Side-chain replacements in a nanobody against the RQC P-site tRNA stabilizing factor

The target was the RQC P-site tRNA stabilizing factor: MRLDKFMKVARLSKRRTVAKEALEAGRVLRAGHTLKPGYQVKSGDELEIHYARRIVTVRVLAVPERPGVRTDPATLYEVIAERAEDDLPPL

The starting nanobody, numbered sequentially along its chain, was: QVQLQESGGGLVQAGGSLRLSCAASGSISSVISMGWYRQAPGKQREFVAISELLATEYAGSVKGRFTISRDNAKNTVYLQMNSLEPEDTAVYYCNVWLLRPEYWGQGTQVTVSA

Predicted structure:
């Protein structure tokens, strides 16, 4: 499954077009490398997602072949790290 | 639990402007996405605007007229609606998403008279 579609199906993004734009802007990384919208997601992938003022790292648990067949998005990934990328002032 | 407080709706003449606000409070430590949807009488709820992943998206029918903005320090999202048309008449719903779960406001009425 394409990463932009997976992000929508897993509710890592509310809109597929937003996911695609974010991927094209380099907001999603795997092992330090930016991913493209067409990246084929695999179980066990660890994705670092740079949200607005937050960085969330998820591990992919499952990649559905038919999204929308009573797939609970919560079963598709687990959150393994979260960090606020807020503009905390330097000390 | 997250509470949403919507404001800024009302009656306006065509060509006028309104600014909607939606403030999120409560257990809000992880707000990821904030956006706006609307529902006209007899129609399905439709997407208006979203702020997520340092990106914004607008429905085609409002692009260029509406502007979404967000104050992350206050967990508040705004919708500046310019050049309003009678077809923009609807109940506008704030949507806030914390990855899991998702929250909806109670809605605020926007009525645009000819």
């Amino acid at each position: 499954m394409r990463l932009d579609k997976f992000m929508k199906v897993a509710r890592l993004s509310k809109r597929r077009t937003v996911a695609k734009e974010a991927l094209e802007a380099g907001r999603v990384l795997r092992a330090g490398h930016t991913l493209k919208p067409g990246y084929q997601v695999k179980s066990g992938d660890e994705l670092e997602i740079h949200y607005a003022r937050r960085i969330v790292t998820v591990r992919v648990l499952a990649v559905p072949e038919r999204p929308g067949v009573r797939t609970d998005p919560a079963t598709l990934y687990e959150v393994i790290a979260e960090r606020a990328e807020d503009d905390l002032p330097p000390l | 639990q997250v509470q949403l407080q919507e404001s800024g709706g009302g009656l306006v003449q065509a060509g006028g402007s309104l600014r909607l606000s939606c403030a999120a409070s409560g257990s809000i430590s992880s707000v990821i996405s904030m956006g706006w949807y609307r529902q006209a009488p007899g129609k399905q709820r439709e997407f208006v605007a979203i702020s997520e992943l340092l990106a914004t998206e607008y429905a085609g029918s409002v692009k260029g007229r509406f502007t979404i903005s967000r104050d992350n320090a206050k967990n508040t999202v705004y919708l500046q609606m310019n050049s309003l048309e009678p077809e923009d008449t609807a109940v506008y719903y704030c949507n806030v998403w914390l990855l899991r779960p998702e929250y909806w406001g109670q809605g605020t009425q926007v009525t645009v008279s000819a």

All structures and binding effects here were computed rather than measured, and they may be mistaken.

The first mutant carried three replacements in the nanobody: S to E at position 30 and V to G at position 31, both in CDR1, and R to M at position 100 in CDR3. S30 had grazed target R54 and E82, V31 had no consistent partner, and R100 had rested against target A74 and Y77, hydrogen bonding to the tyrosine. The result was a predicted loss, so the starting design remained the current lead. The mutant could not be placed reliably on the target, and no single replacement could be blamed.

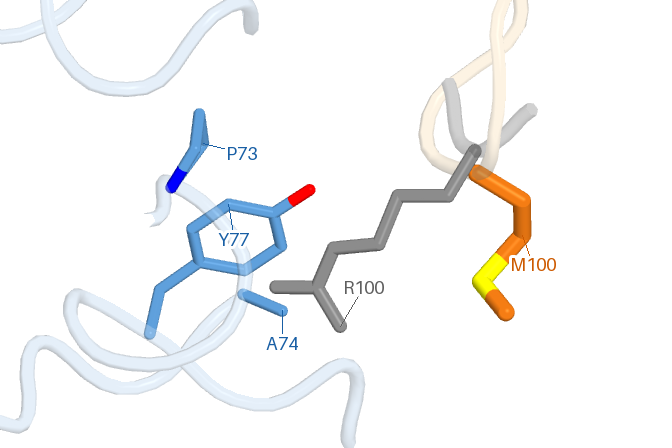
R to M at position 100 is shown near target P73, A74 and Y77, with the old side chain gray, the new one orange and target residues blue. In every panel, a dashed line is a polar contact in that particular model; the text counts only contacts that most of the models share.

The next mutant had only R to P at position 100, replacing the same arginine beside target A74 and Y77. It underperformed in silico and had no dependable binding arrangement. The starting design probably relied on the arginine's reach or hydrogen bond, neither of which proline can supply.

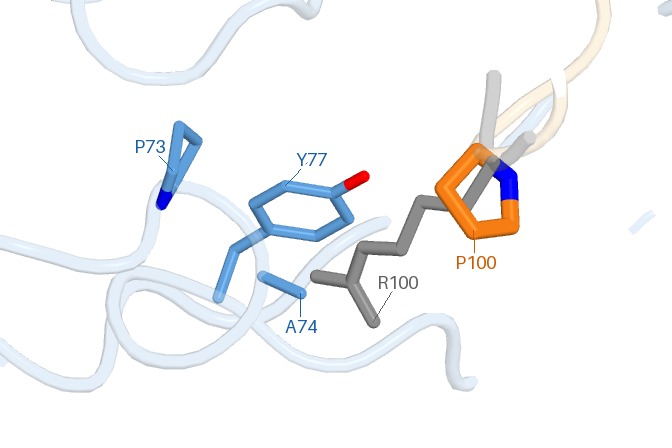
R to P at position 100 is shown with target P73, A74 and Y77.

R to P at position 100 was then combined with L to F at position 53 in CDR2 and W to Q at position 97 in CDR3. L53 had touched target V18, A22 and Y51, while W97 had lain along the target loop from R11 to K14. This mutant was more likely to bind, by the model, and became the current lead with all three replacements. F53 kept target A22 and Y51 and traded V18 for R27, I49 and H50. Q97 touched only target R11, and P100 only target A74. The broad phenyl ring may have filled the space between target helix and strand better than leucine, although this comparison could not apportion the credit. A replacement that had hurt alone was thus carried forward in different company.

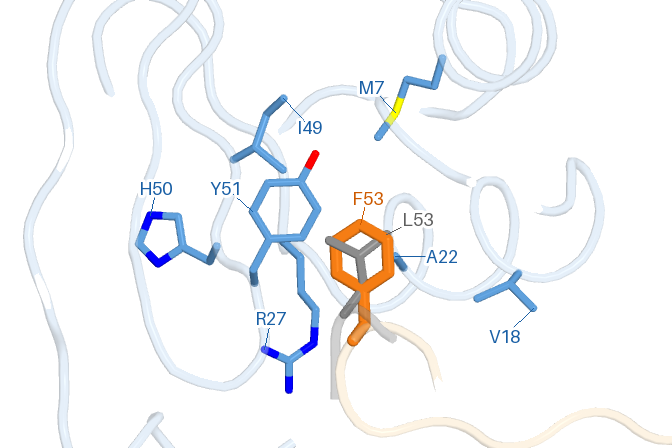
L to F at position 53 is shown among target M7, V18, A22, R27, I49, H50 and Y51.

Another mutant joined S to T at position 29, F to L at position 53 and L to V at position 99. S29 had brushed target R54 and E82, F53 had occupied the patch around target A22 and Y51, and L99 had met target L12 and V56. A large predicted loss followed, with no trustworthy placement. Shrinking two hydrophobic side chains at once plausibly left gaps, but the effects could not be separated.

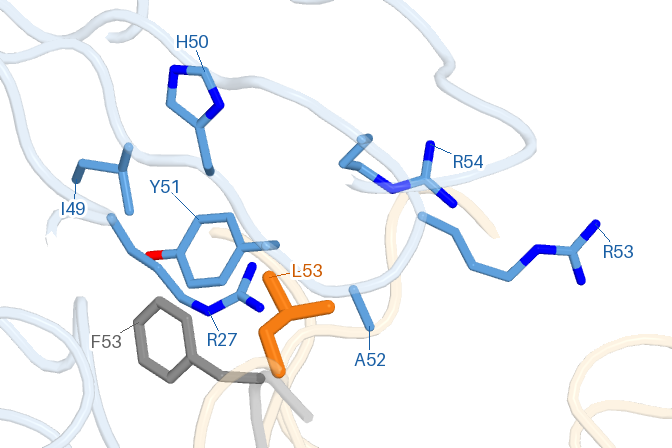
F to L at position 53, overlaid on the earlier design's pose, is shown near target R27 and I49 through R54.

E to A at position 52 replaced a CDR2 glutamate that had touched target S13, K14 and V18 and hydrogen bonded to S13 and the backbone of K14. By the model, the mutant was far less likely to bind. No clear complex emerged. Alanine's methyl group cannot accept hydrogen bonds, which suggests that the carboxylate had anchored this target loop.

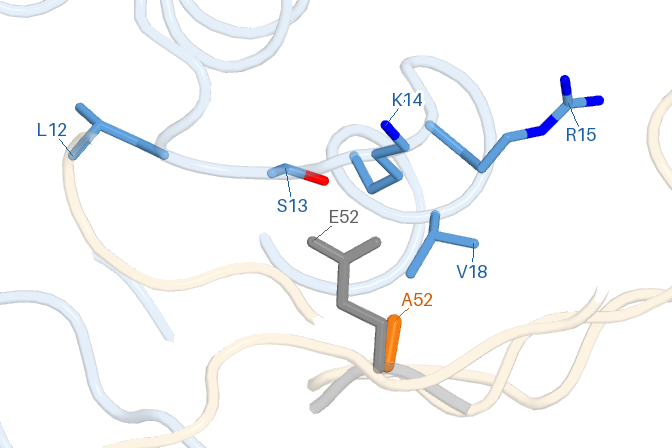
E to A at position 52, overlaid on the earlier design's pose, is shown with target L12 through R15 and V18.

I to Y at position 50 altered a CDR2 residue that had sat against target K14 and R15. This mutant underperformed the current lead in silico. The tyrosine kept both partners and reached target V18, while binder Q97 lost touch with target R11. The larger side chain may have nudged the rest of the interface, costing more than the added contact was worth.

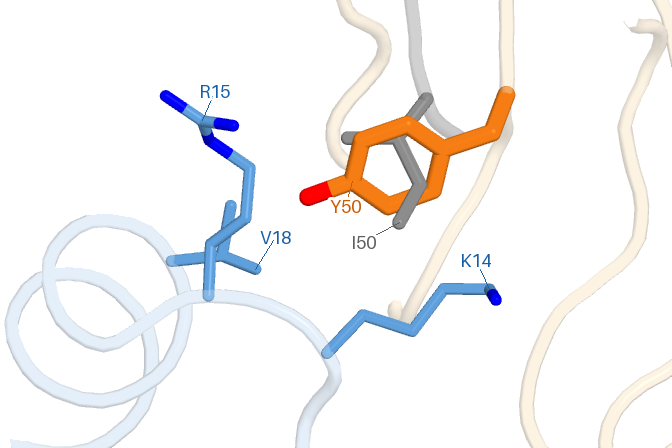
I to Y at position 50 is shown with target K14, R15 and V18.

S to G at position 30 removed a side chain that had only skimmed target E82 in the current lead. It brought a predicted gain and was carried forward. G30 lightly touched target R54, and binder Q97 acquired a hydrogen bond to target K14. The local contacts did not explain the gain, though glycine's flexibility may have let CDR1 settle more comfortably.

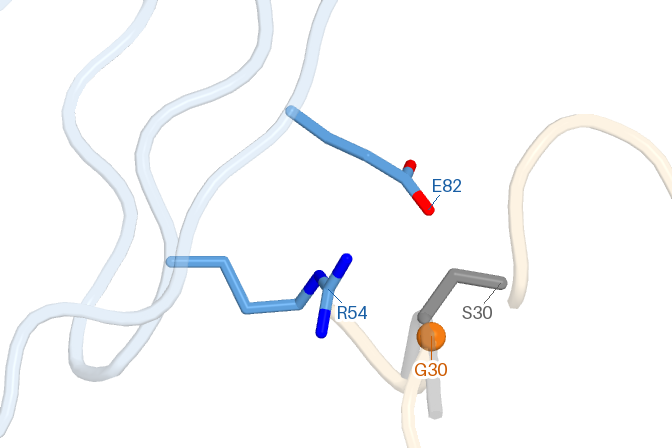
S to G at position 30 is shown with target R54 and E82.

L to F at position 99 changed a CDR3 leucine that by now nestled among target L12, Y51, V56 and Y77. The mutant underperformed by a wide margin in silico, and its position on the target was uncertain. This hydrophobic hollow probably selected for shape as well as greasiness, accepting a branched leucine more readily than a rigid ring.

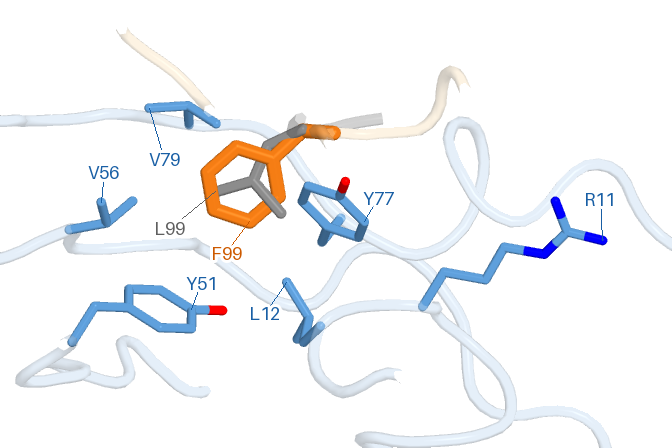
L to F at position 99 is shown among target R11, L12, Y51, V56, Y77 and V79.

E to D at position 102 shortened a CDR3 side chain that had formed salt bridges with target R11 and K14. The predicted loss was large. D102 kept the bridge to target K14 but not to R11, and binder Q97 also lost contact with that arginine. Aspartate has the same charge with one less methylene, so reach was the likely problem.

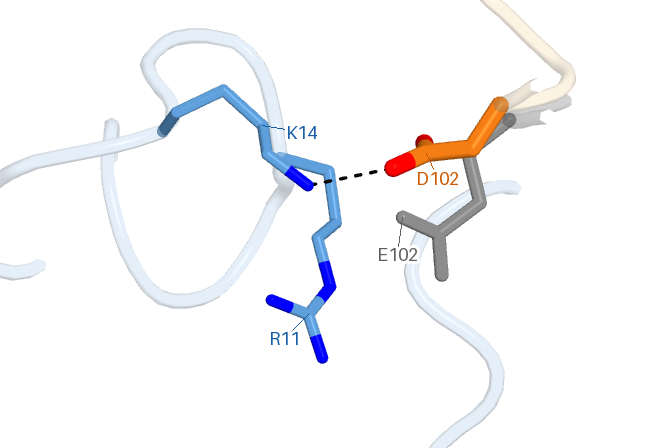
E to D at position 102 is shown with target R11 and K14.

I to W at position 50 again replaced the isoleucine beside target K14 and R15. The model made this mutant less likely to bind. Tryptophan retained both partners, and new contacts appeared between binder Y37 and target K14 and between binder F53 and target M7. However, binder I32 left target L12, while target K14 lost its packing with binder E52 and its hydrogen bond with binder Q97. As with tyrosine, bulk here seemed to disturb contacts elsewhere.

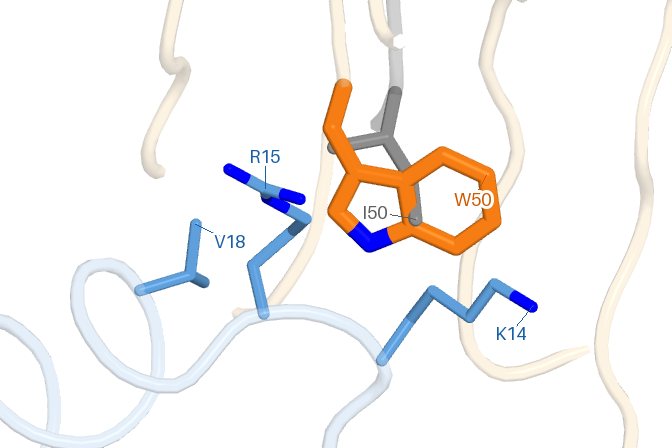
I to W at position 50 is shown with target K14, R15 and V18.

P to W at position 100 exchanged the proline that had leaned on target A74. The outcome was a predicted loss. W100 met target R11 and P73 instead, and among several shifts elsewhere, binder N95 lost its hydrogen bond to target K14. Size alone was an unlikely cause, since arginine had served here earlier. The wide, stiff indole may have been unable to fit beside target A74.

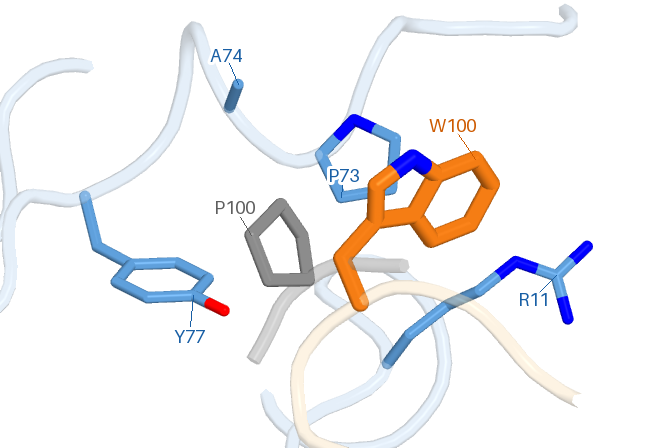
P to W at position 100 is shown with target R11, P73, A74 and Y77.

F to L at position 53 was next made alone, removing the ring that had contacted target A22, R27, I49, H50 and Y51. The mutant was much less likely to bind, by the model, and yielded no reliable complex. This isolated the importance of F53 to the current lead. Leucine had allowed a defined interface in the starting design, perhaps because binder W97 and R100 then provided other support.

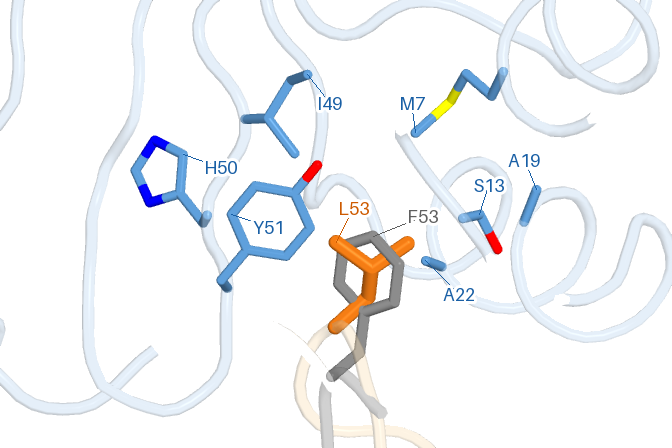
F to L at position 53 is shown among target M7, S13, A19, A22, I49, H50 and Y51.

F to M at position 53 put a flexible chain in place of the same ring. It underperformed in silico, though less severely than leucine. M53 held on to target A22 and Y51 but missed R27, I49 and H50. Methionine could presumably adapt to part of the patch without covering it as a flat ring did.

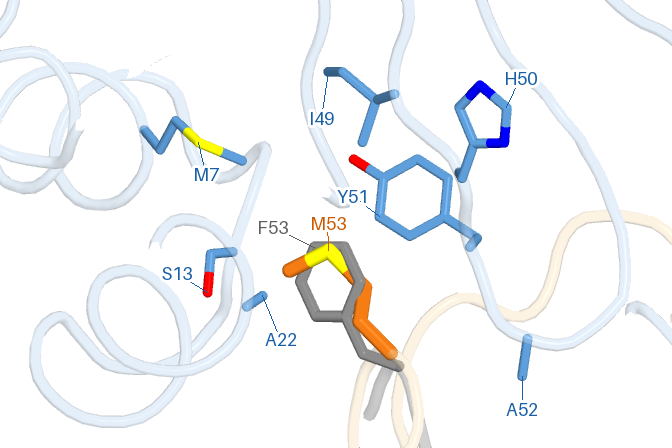
F to M at position 53 is shown among target M7, S13, A22 and I49 through A52.

E to Q at position 102 replaced the glutamate bridging target R11 and K14 with a neutral side chain of similar length. This gave a large predicted loss and no convincing placement. Read alongside the aspartate mutant, it suggested that the position needed both charge and length.

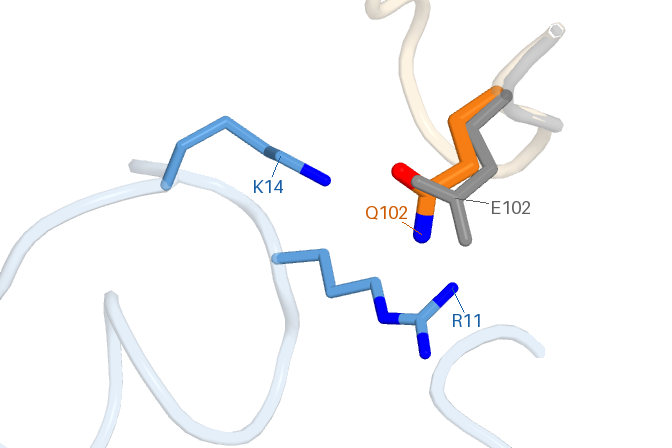
E to Q at position 102, overlaid on the earlier design's pose, is shown with target R11 and K14.

F to I at position 53 substituted a beta-branched residue for the ring lying between target A22, R27 and I49 through Y51. In silico, the mutant underperformed heavily, leaving its contacts unresolved. Isoleucine is strongly hydrophobic, so the missing ingredient was probably the ring's breadth and shape.

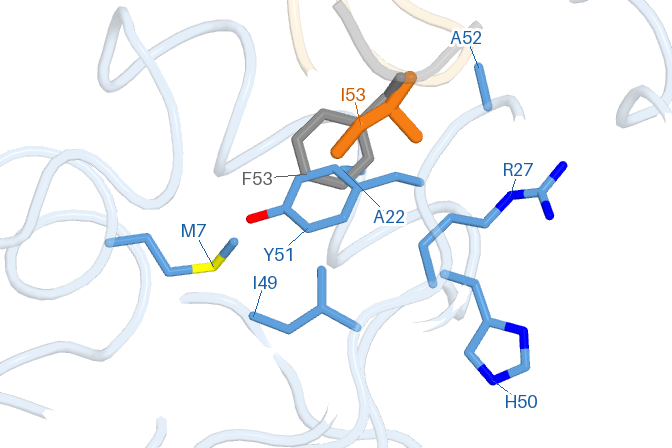
F to I at position 53 is shown among target M7, A22, R27 and I49 through A52.

A further mutant combined I to V at position 50, F to R at position 53 and P to V at position 100. The old residues had touched, respectively, target K14 and R15, the patch around target Y51, and target A74. The model rated it far less likely to bind and found no settled arrangement. A positive charge in a largely nonpolar site beside target R27 was a plausible cause, but either valine could have contributed.

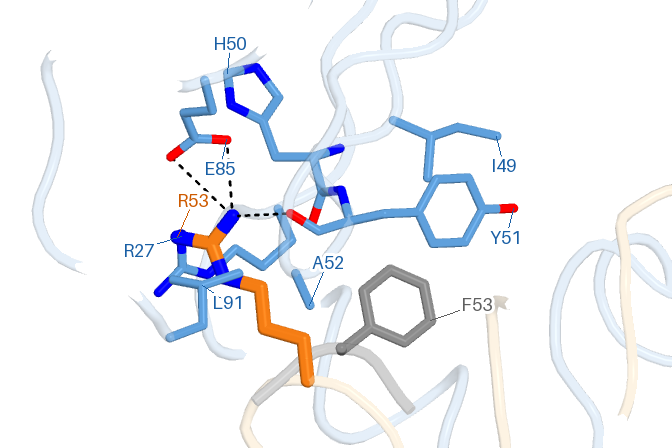
F to R at position 53 is shown with target R27, I49 through A52, E85 and L91.

L to G at position 54 removed a CDR2 side chain that had rested on target R27 and A52. This mutant outperformed the current lead in silico and took its place. G54 made only glancing contact with target A52 and L91, but binder F53 now reached target M7, and binder N72 hydrogen bonded to target R53. Binder R70 also came near target R53, a potentially repulsive pairing. Removing the leucine may have given the neighboring ring room to seat more deeply.

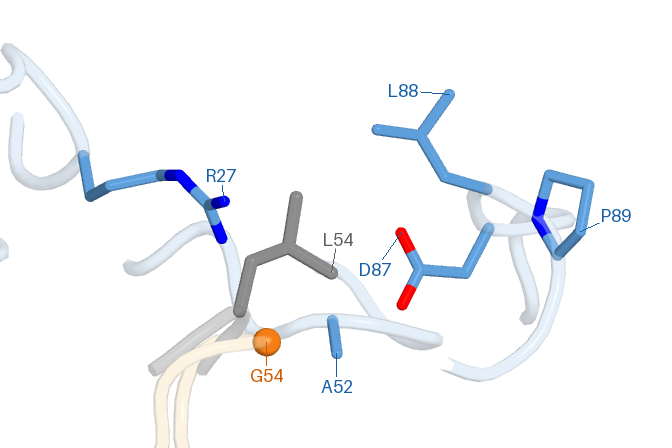
L to G at position 54 is shown with target R27, A52, D87, L88 and P89.

That mutant was the best design overall, a large predicted gain over the start, with a confidently modelled interface. It carried S to G at position 30, L to F at position 53, L to G at position 54, W to Q at position 97 and R to P at position 100.

Its sequence was: QVQLQESGGGLVQAGGSLRLSCAASGSISGVISMGWYRQAPGKQREFVAISEFGATEYAGSVKGRFTISRDNAKNTVYLQMNSLEPEDTAVYYCNVQLLPPEYWGQGTQVTVSA

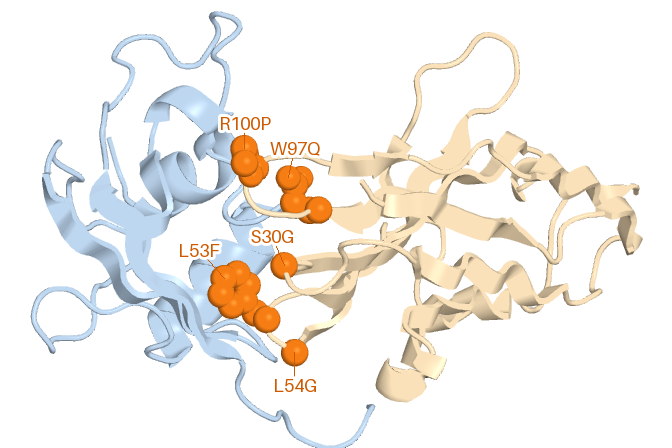
The whole final complex is shown with the target pale blue, the binder pale orange and the side chains that differ from the start as orange spheres.

The predictions favored a binder that met the target's basic loop, R11 through R15, with well-placed acids. Binder E52 supplied hydrogen bonds, and E102 had the charge and length to bridge target R11 and K14. Binder E57, N95 and Q97 added polar contacts to that loop, although none was tested alone. The predictions also favored closely fitted hydrophobic residues: phenylalanine at position 53 against target M7, A22 and I49 through Y51, leucine at position 99 among target L12, V56, Y77 and V79, and isoleucine at position 50 against target K14 and R15. Glycine was preferred at positions 30 and 54, while proline at position 100 was acceptable only alongside other replacements. By the model, the changes to avoid were removing the acid at position 52, shortening or neutralizing the one at position 102, giving up the ring at position 53, and putting bulky aromatics at positions 50, 99 or 100.